A nanobody against a Bacillus DUF2958 protein

The target was a DUF2958 domain-containing protein from Bacillus.

Target sequence: MELITKSIIENTPGLYETEETPIGEKVVTAKYFAGAFTWYMTEYDPKTKIAYGYVDNLSDPMLSEWGTFSIQEFEDYNKTNSFPMIERDLYFDPVKFKELKIPGMW

Starting nanobody, numbered sequentially along the chain: QVQLVESGGGLVQAGGSLRLSCAASRRTVIIDSMAWFRQAPGKEREFVAKIDMRPSLTTYGDSVKGRFTISRDKGKNTVYLQMDSLKPEDTAVYYCAATEPGSGSAGLGWKYYWGQGTQVTVSS

Structure prediction before any mutation:
Amino acid sequence: MELITKSIIENTPGLYETEETPIGEKVVTAKYFAGAFTWYMTEYDPKTKIAYGYVDNLSDPMLSEWGTFSIQEFEDYNKTNSFPMIERDLYFDPVKFKELKIPGMW
Amino acid sequence: QVQLVESGGGLVQAGGSLRLSCAASRRTVIIDSMAWFRQAPGKEREFVAKIDMRPSLTTYGDSVKGRFTISRDKGKNTVYLQMDSLKPEDTAVYYCAATEPGSGSAGLGWKYYWGQGTQVTVSS
């Protein structure tokens, strides 16, 4: 499964490019999931493969955070592990973060 | 590697206040979030407060909400815990913790770096 597409690269701001955008107005351009984790990408640097966005930890919601995650680490993880694999939501259309209606977020 | 240094602990009377500090020392690193935890004798480590570094969002444990405030210096990897209306049950060793970039993807779990801790004692 391809975790980064040309469309994602073209439509996702680089790191720090949404610094002045309120959280709810940030556009989520990709969604990833595995087990209790969901990753919502709002910024991406294709040179370093570092993404920024919201990391939703359903196992421990107090540890959910806005932070960085590595697409390279996702790819490396999938090469060595079968379950749960990290998957990109193939039916996810870009949407403002506030429209995701994450419980406890608003 | 991140090294965290806590300071500001001590002895205070019930109803008083203390301000804890935690700084990342030795080098400049990017940090996604910083947090405070505490551990009283005979108890498990308890979450106290967390601040995401970008954006500066705060989260509090139920037992300290309304009494404790976490904050940071803009442009520095330093966080503070202002503890007001202190109670004897707040007595514990307070630990600073931090997450580094990419920690949200490392092994599908969170990874904290921990400080050495600072003692807070609230007398009645």
């Amino acid at each position: 499964m391809e975790l980064i597409t040309k469309s994602i690269i073209e439509n996702t701001p680089g790191l720090y490019e949404t610094e002045e955008t309120p959280i709810g107005e940030k556009v989520v351009t990709a969604k990833y999931f595995a087990g209790a984790f969901t990753w919502y990408m709002t910024e991406y640097d294709p040179k370093t493969k570092i993404a920024y966005g919201y990391v939703d930890n359903l196992s421990d919601p107090m540890l959910s955070e806005w932070g960085t995650f590595s697409i390279q680490e996702f790819e490396d993880y999938n090469k060595t592990n079968s379950f749960p694999m990290i998957e990109r939501d193939l039916y996810f259309d870009p949407v403002k973060f506030k429209e995701l209606k994450i419980p406890g977020m608003w | 590697q991140v090294q965290l240094v806590e300071s500001g602990g001590g002895l205070v009377q019930a109803g008083g206040s203390l301000r804890l500090s935690c700084a990342a020392s030795r080098r400049t690193v990017i940090i996604d979030s910083m947090a405070w935890f505490r551990q009283a004798p005979g108890k498990e480590r308890e979450f106290v407060a967390k601040i995401d570094m970008r954006p500066s969002l705060t989260t509090y444990g139920d037992s300290v909400k309304g009494r404790f405030t976490i904050s940071r210096d803009k442009g520095k990897n330093t966080v503070y815990l202002q503890m007001d209306s202190l109670k004897p049950e707040d007595t514990a060793v307070y630990y600073c913790a931090a997450t580094e970039p990419g920690s949200g993807s490392a092994g599908l779990g969170w990874k904290y770096y921990w400080g050495q801790g600072t003692q807070v004692t609230v007398s009645s």

All structures and effects on binding were predicted by a computer model, and none was measured.

The first mutant carried T99->H and G109->L in the binder's CDR3, and it scored above the starting design. T99 had only grazed target E65, whereas the larger histidine lay against it and formed a hydrogen bond. L109 found no steady partner, so H99 seemed the likelier source of the gain. Elsewhere, packing on target M62 and L63 increased, while binder G104, S105 and W110 lost hydrogen bonds. Both edits were kept, making this the current lead.

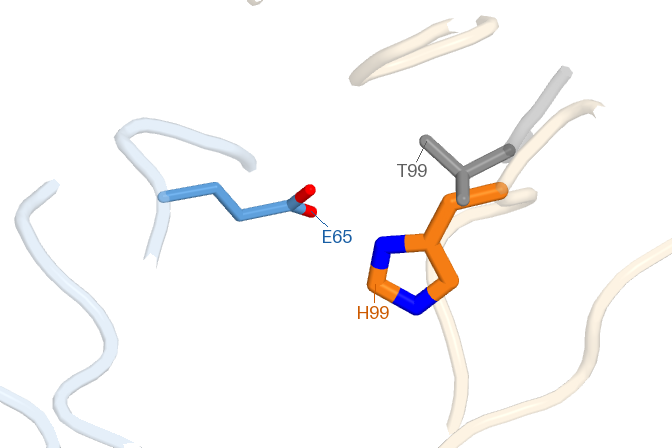
T99->H beside target E65, with the old side chain in gray, the new one in orange and the target in blue. The close-ups each come from a single predicted structure, whose polar contacts are dashed; only those that persist from model to model count as bonds in the text.

With G104->V and Y112->R in CDR3, the modelled interaction got weaker, and neither edit was kept. V104 gained a backbone hydrogen bond to target E73, and R112 still rested on target L63, but binder P101 lost contact with target T68. A charged side chain may have suited the nonpolar leucine less well than a ring did.

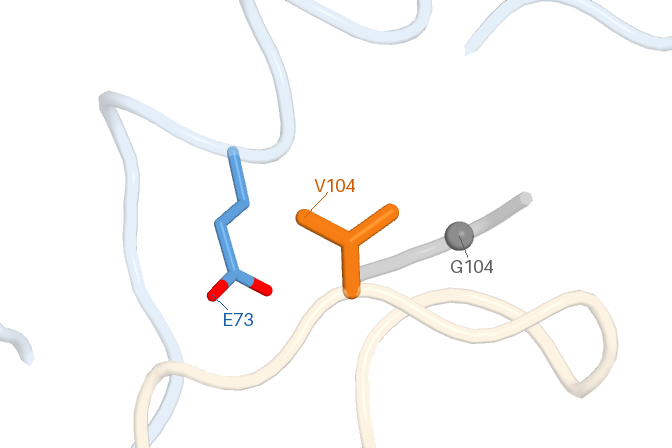
G104->V near target E73, with the old binder laid onto the new pose.

D32->G in CDR1 and R54->E in CDR2 scored far below the current lead. In the lead, D32 hydrogen-bonded to target T68, while R54 lay against target Y16, E19 and Y52 and formed a salt bridge with E43. The mutant could not be placed reliably, but deleting one side chain and putting a negative charge among glutamates could each have been costly.

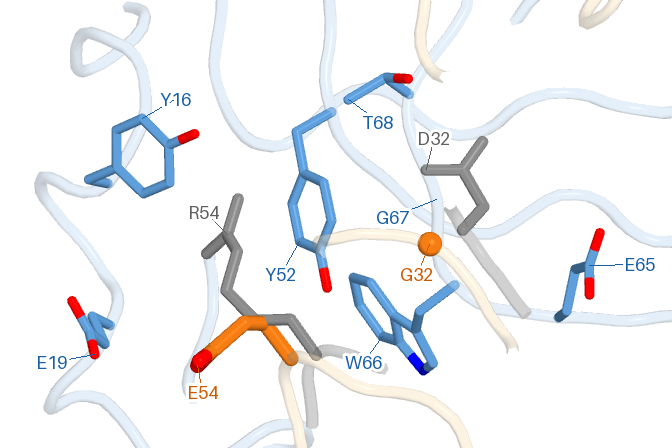
R54->E and D32->G with target Y16, E19, Y52, E65 and T68.

At the same positions, D32->S and R54->I were predicted to be very harmful. The binding geometry was again uncertain. Serine could in principle still hydrogen-bond, but isoleucine offered neither the reach nor the charge that arginine had used to pair with target E43.

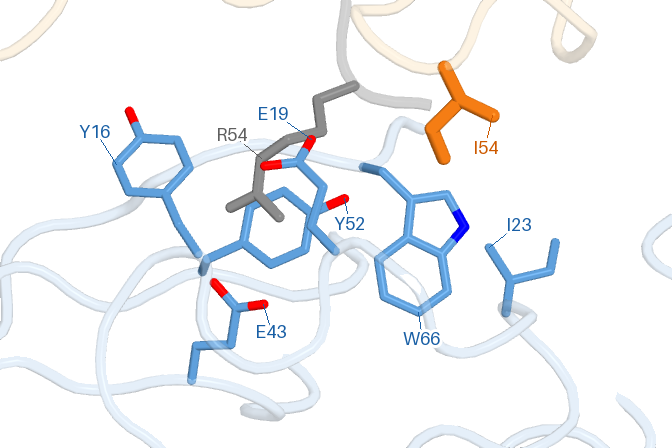
R54->I laid onto the earlier pose, among target Y16, E19, E43 and Y52.

Pairing R54->N with S103->H in CDR3 made the modelled interaction much weaker. No dependable arrangement emerged, although binder D32 was intact this time. Since S103 had only brushed target E73, suspicion fell mainly on replacing the arginine with a short, neutral amide.

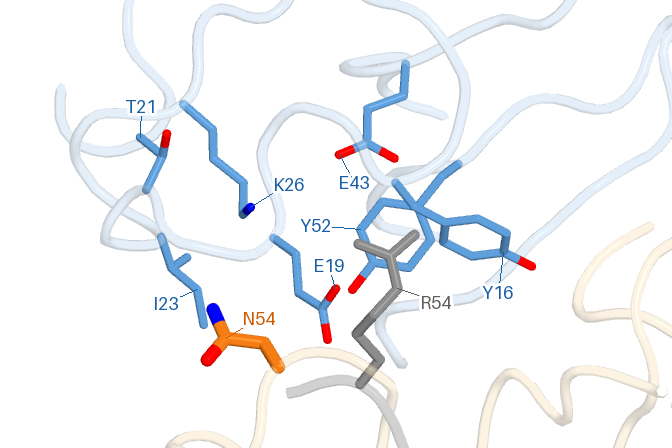
R54->N among target Y16, E19, E43 and Y52.

The mutant with T59->P in CDR2 and S105->H in CDR3 scored far below the current lead. T59 had leaned on target M62, while S105 had no stable contact at this stage. The model could not settle on a complex, so contacts did not explain the result. Proline may have distorted the backbone, or histidine may have crowded the loop.

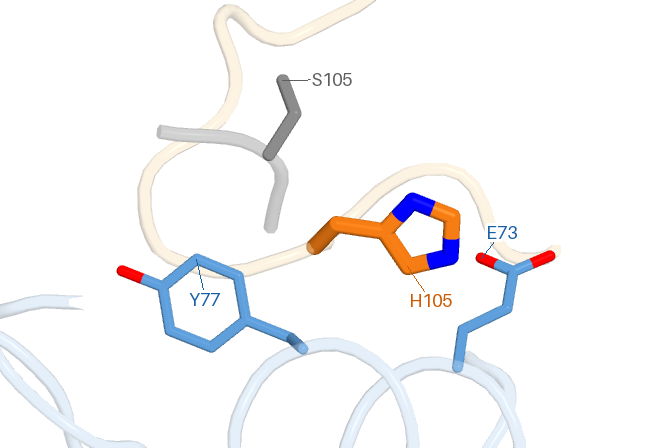
S105->H laid onto the earlier pose, near target E73 and Y77.

R54->Y together with Y112->D was predicted to do great harm. The nanobody's placement became doubtful. Tyrosine could not reproduce the salt bridge to target E43, and aspartate put a short, charged group where a ring had covered target L63. Either change might have been responsible.

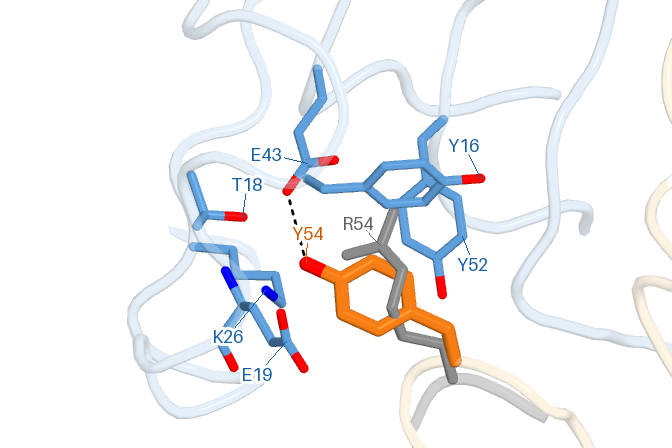
R54->Y among target Y16, E19, E43 and Y52.

With P101->A and L108->F in CDR3, the modelled interaction got stronger. Alanine preserved the proline's contact with target T68. L108 had no steady partner in the lead, whereas F108 lay against target A34 and Y77, suggesting that the larger ring filled this hydrophobic patch better. Binder S105 also gained hydrogen bonds to target S70 and E73, perhaps because removing proline let the loop adjust. The contributions were not separated, and both edits passed into the current lead.

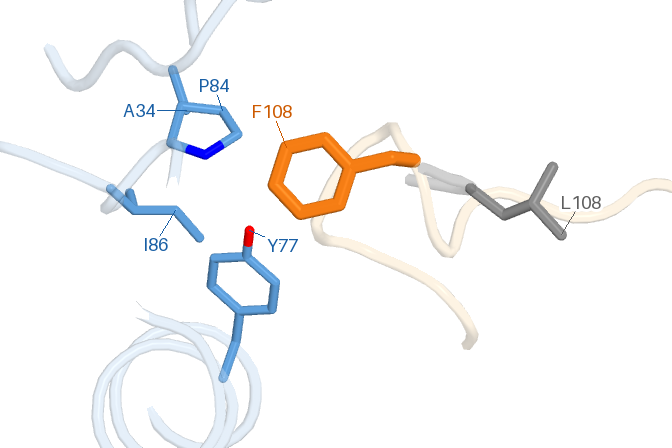
L108->F beside target A34, Y77, P84 and I86.

H99->R and S103->G, both in CDR3, scored far below this new lead. H99 had hydrogen-bonded to target E65, and S103 had sat at the edge of target E73. The mutant's predicted structure was too uncertain to show what replaced those contacts.

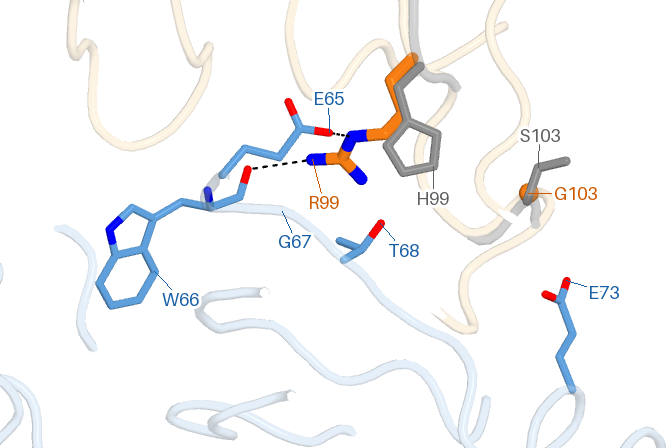
H99->R and S103->G with target E65, T68 and E73.

Combining H99->R with G104->T was predicted to be very harmful. Arginine did form a salt bridge with target E65, and T104 kept the backbone hydrogen bond to target E73. However, binder S105 lost its hydrogen bonds to target W39 and S70 and its contact with F69. The new charge pair apparently could not make up for a disturbed loop.

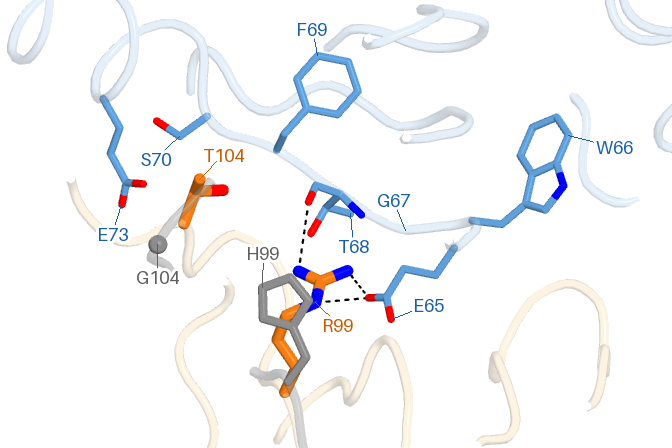
G104->T and H99->R with target E65, F69, S70 and E73.

S103->G with G104->T was predicted to be harmless, scoring about level with the current lead, which stayed in place. G103 made backbone hydrogen bonds to target T68 and F69, and T104 met target F69 and F74 while bonding to S70 and E73. In exchange, binder A101 and S105 gave up some earlier contacts. Because these edits were tolerated together, H99->R was the probable culprit in the preceding two mutants, perhaps through its length.

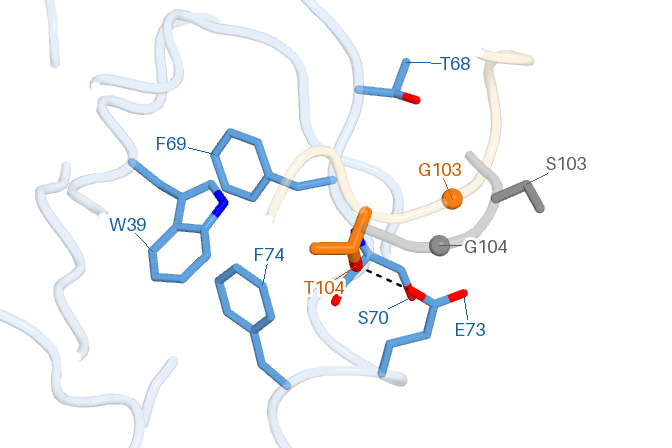
G104->T and S103->G with target T68, F69, S70, E73 and F74, the old binder laid onto the new pose.

The CDR3 edits G102->D and Y112->R left the modelled interaction much weaker. D102 touched target I50 but lacked the glycine's backbone hydrogen bond to target T68, and R112 scarcely reached target L63. Binder S105 again lost its hold on target W39, F69 and S70. The loop may have needed glycine's flexibility at 102, though the lost tyrosine could also have mattered.

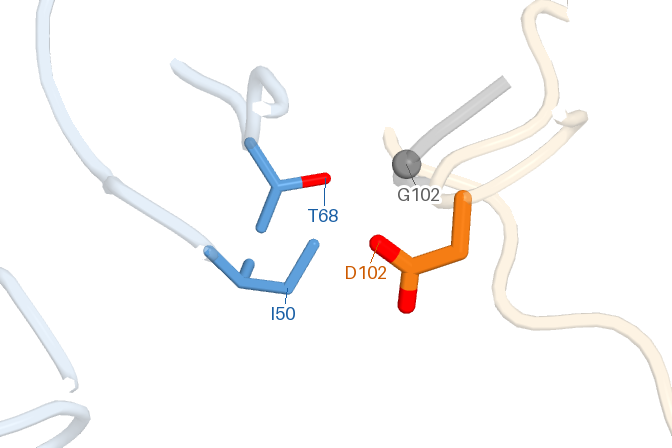
G102->D beside target I50 and T68.

A mutant bearing K50->L in CDR2 and W110->L in CDR3 scored far below the current lead. L50 stayed against target L63 but could not supply the lysine's hydrogen bond to the backbone of target S64. W110 had spanned target F37, V55, L63 and E65, whereas L110 merely skimmed E65. Leucine was probably too small for that broad surface.

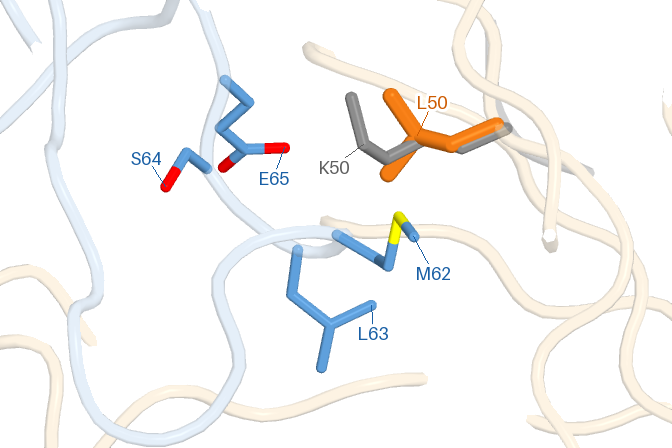
K50->L beside target M62, L63, S64 and E65.

L57->I in CDR2 and A106->T in CDR3 left the modelled interaction essentially unchanged and were not adopted. Like leucine, I57 made only glancing contact with target I23 and W66. T106 kept the alanine's contact with target F74 and extended to I86, without evident benefit.

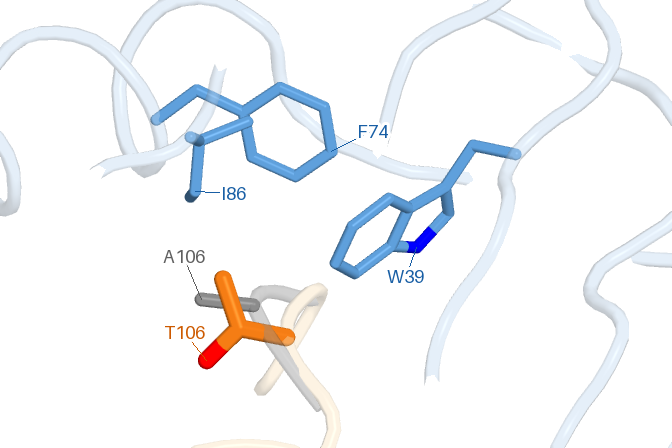
A106->T near target W39, F74 and I86.

The CDR2 pair P55->N and L57->W scored below the current lead. N55 remained on target I23 and W66 and added a hydrogen bond to target Y52, while W57 covered target I23, W66 and M105. Binder R54, however, lost its packing on target E19 and its backbone hydrogen bond to target Y52. Disturbing this neighbour may have cost more than the new contacts returned.

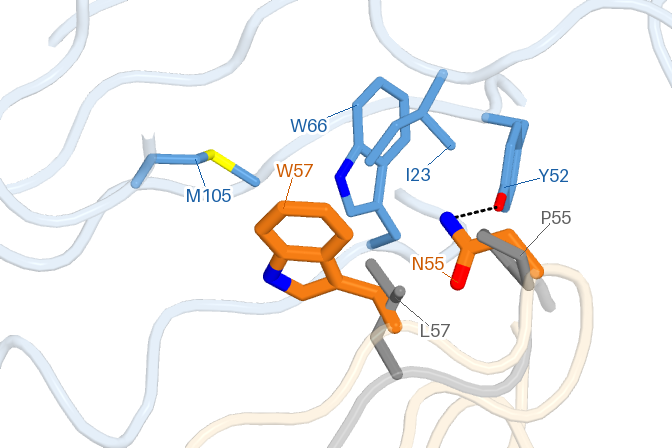
P55->N and L57->W with target I23, Y52, W66 and M105.

D52->G and R54->P, also in CDR2, were predicted to be severely harmful. D52 had hydrogen-bonded to the backbone of target W66 despite sitting near the like-charged E65, and R54 in this lead formed salt bridges with target E19 and E43. The mutant gave no trustworthy complex. Any relief of repulsion was presumably outweighed by losing those side chains or altering the backbone.

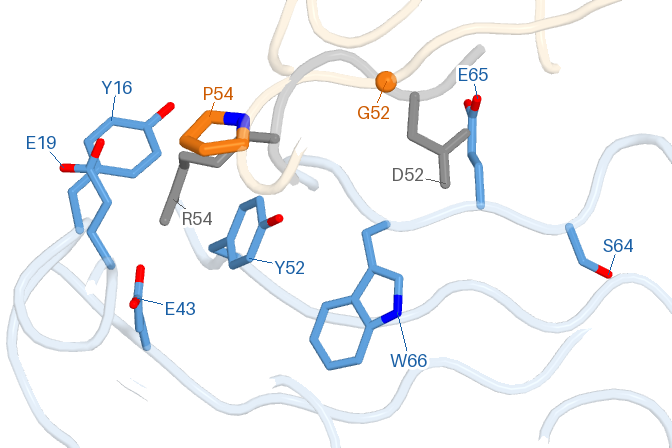
R54->P and D52->G with target E19, E43, Y52, E65 and W66.

With A106->S and Y112->S in CDR3, the modelled interaction got far weaker. Alanine had rested on target F74 and tyrosine on target L63, but neither serine held a lasting contact, and binder T59 and S105 lost contacts too. Small polar groups seemed a poor match for these hydrophobic surfaces. The threonine tolerated earlier at 106 had at least offered a methyl group.

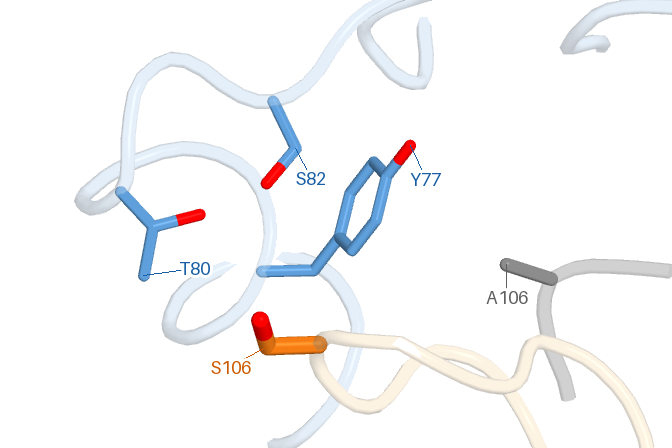
A106->S with target Y77, T80 and S82, the old binder laid onto the new pose.

The best design overall carried T99->H, P101->A, L108->F and G109->L. It scored far above the start, and its interface was predicted with moderate confidence.

Final sequence: QVQLVESGGGLVQAGGSLRLSCAASRRTVIIDSMAWFRQAPGKEREFVAKIDMRPSLTTYGDSVKGRFTISRDKGKNTVYLQMDSLKPEDTAVYYCAAHEAGSGSAGFLWKYYWGQGTQVTVSS

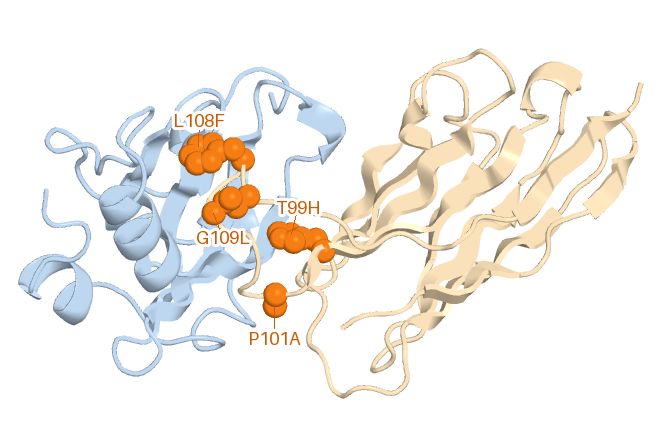
The final complex, with the target in pale blue, the binder in pale orange and side chains that differ from the start as orange spheres.

The predictions favored a binder that met this target's glutamates with well-placed partners: arginine at 54 for target E19 and E43, and histidine at 99 for target E65. On the hydrophobic patches they favored aromatic side chains, with binder F108 on target A34 and Y77, binder W110 across target F37, V55 and L63, and binder Y112 on L63. Binder D32, K50, D52 and S105 supplied hydrogen bonds to the target's backbone, supported by glycine at 102 and a small, methyl-bearing residue at 106.

Because edits came in pairs, these individual preferences remained inferences. The predictions argued most consistently against replacing binder R54 or Y112 and against arginine at 99. They tolerated modest changes at 57, 103, 104 and 106, but generally did not reward new contacts gained at the expense of those made by binder R54 or S105.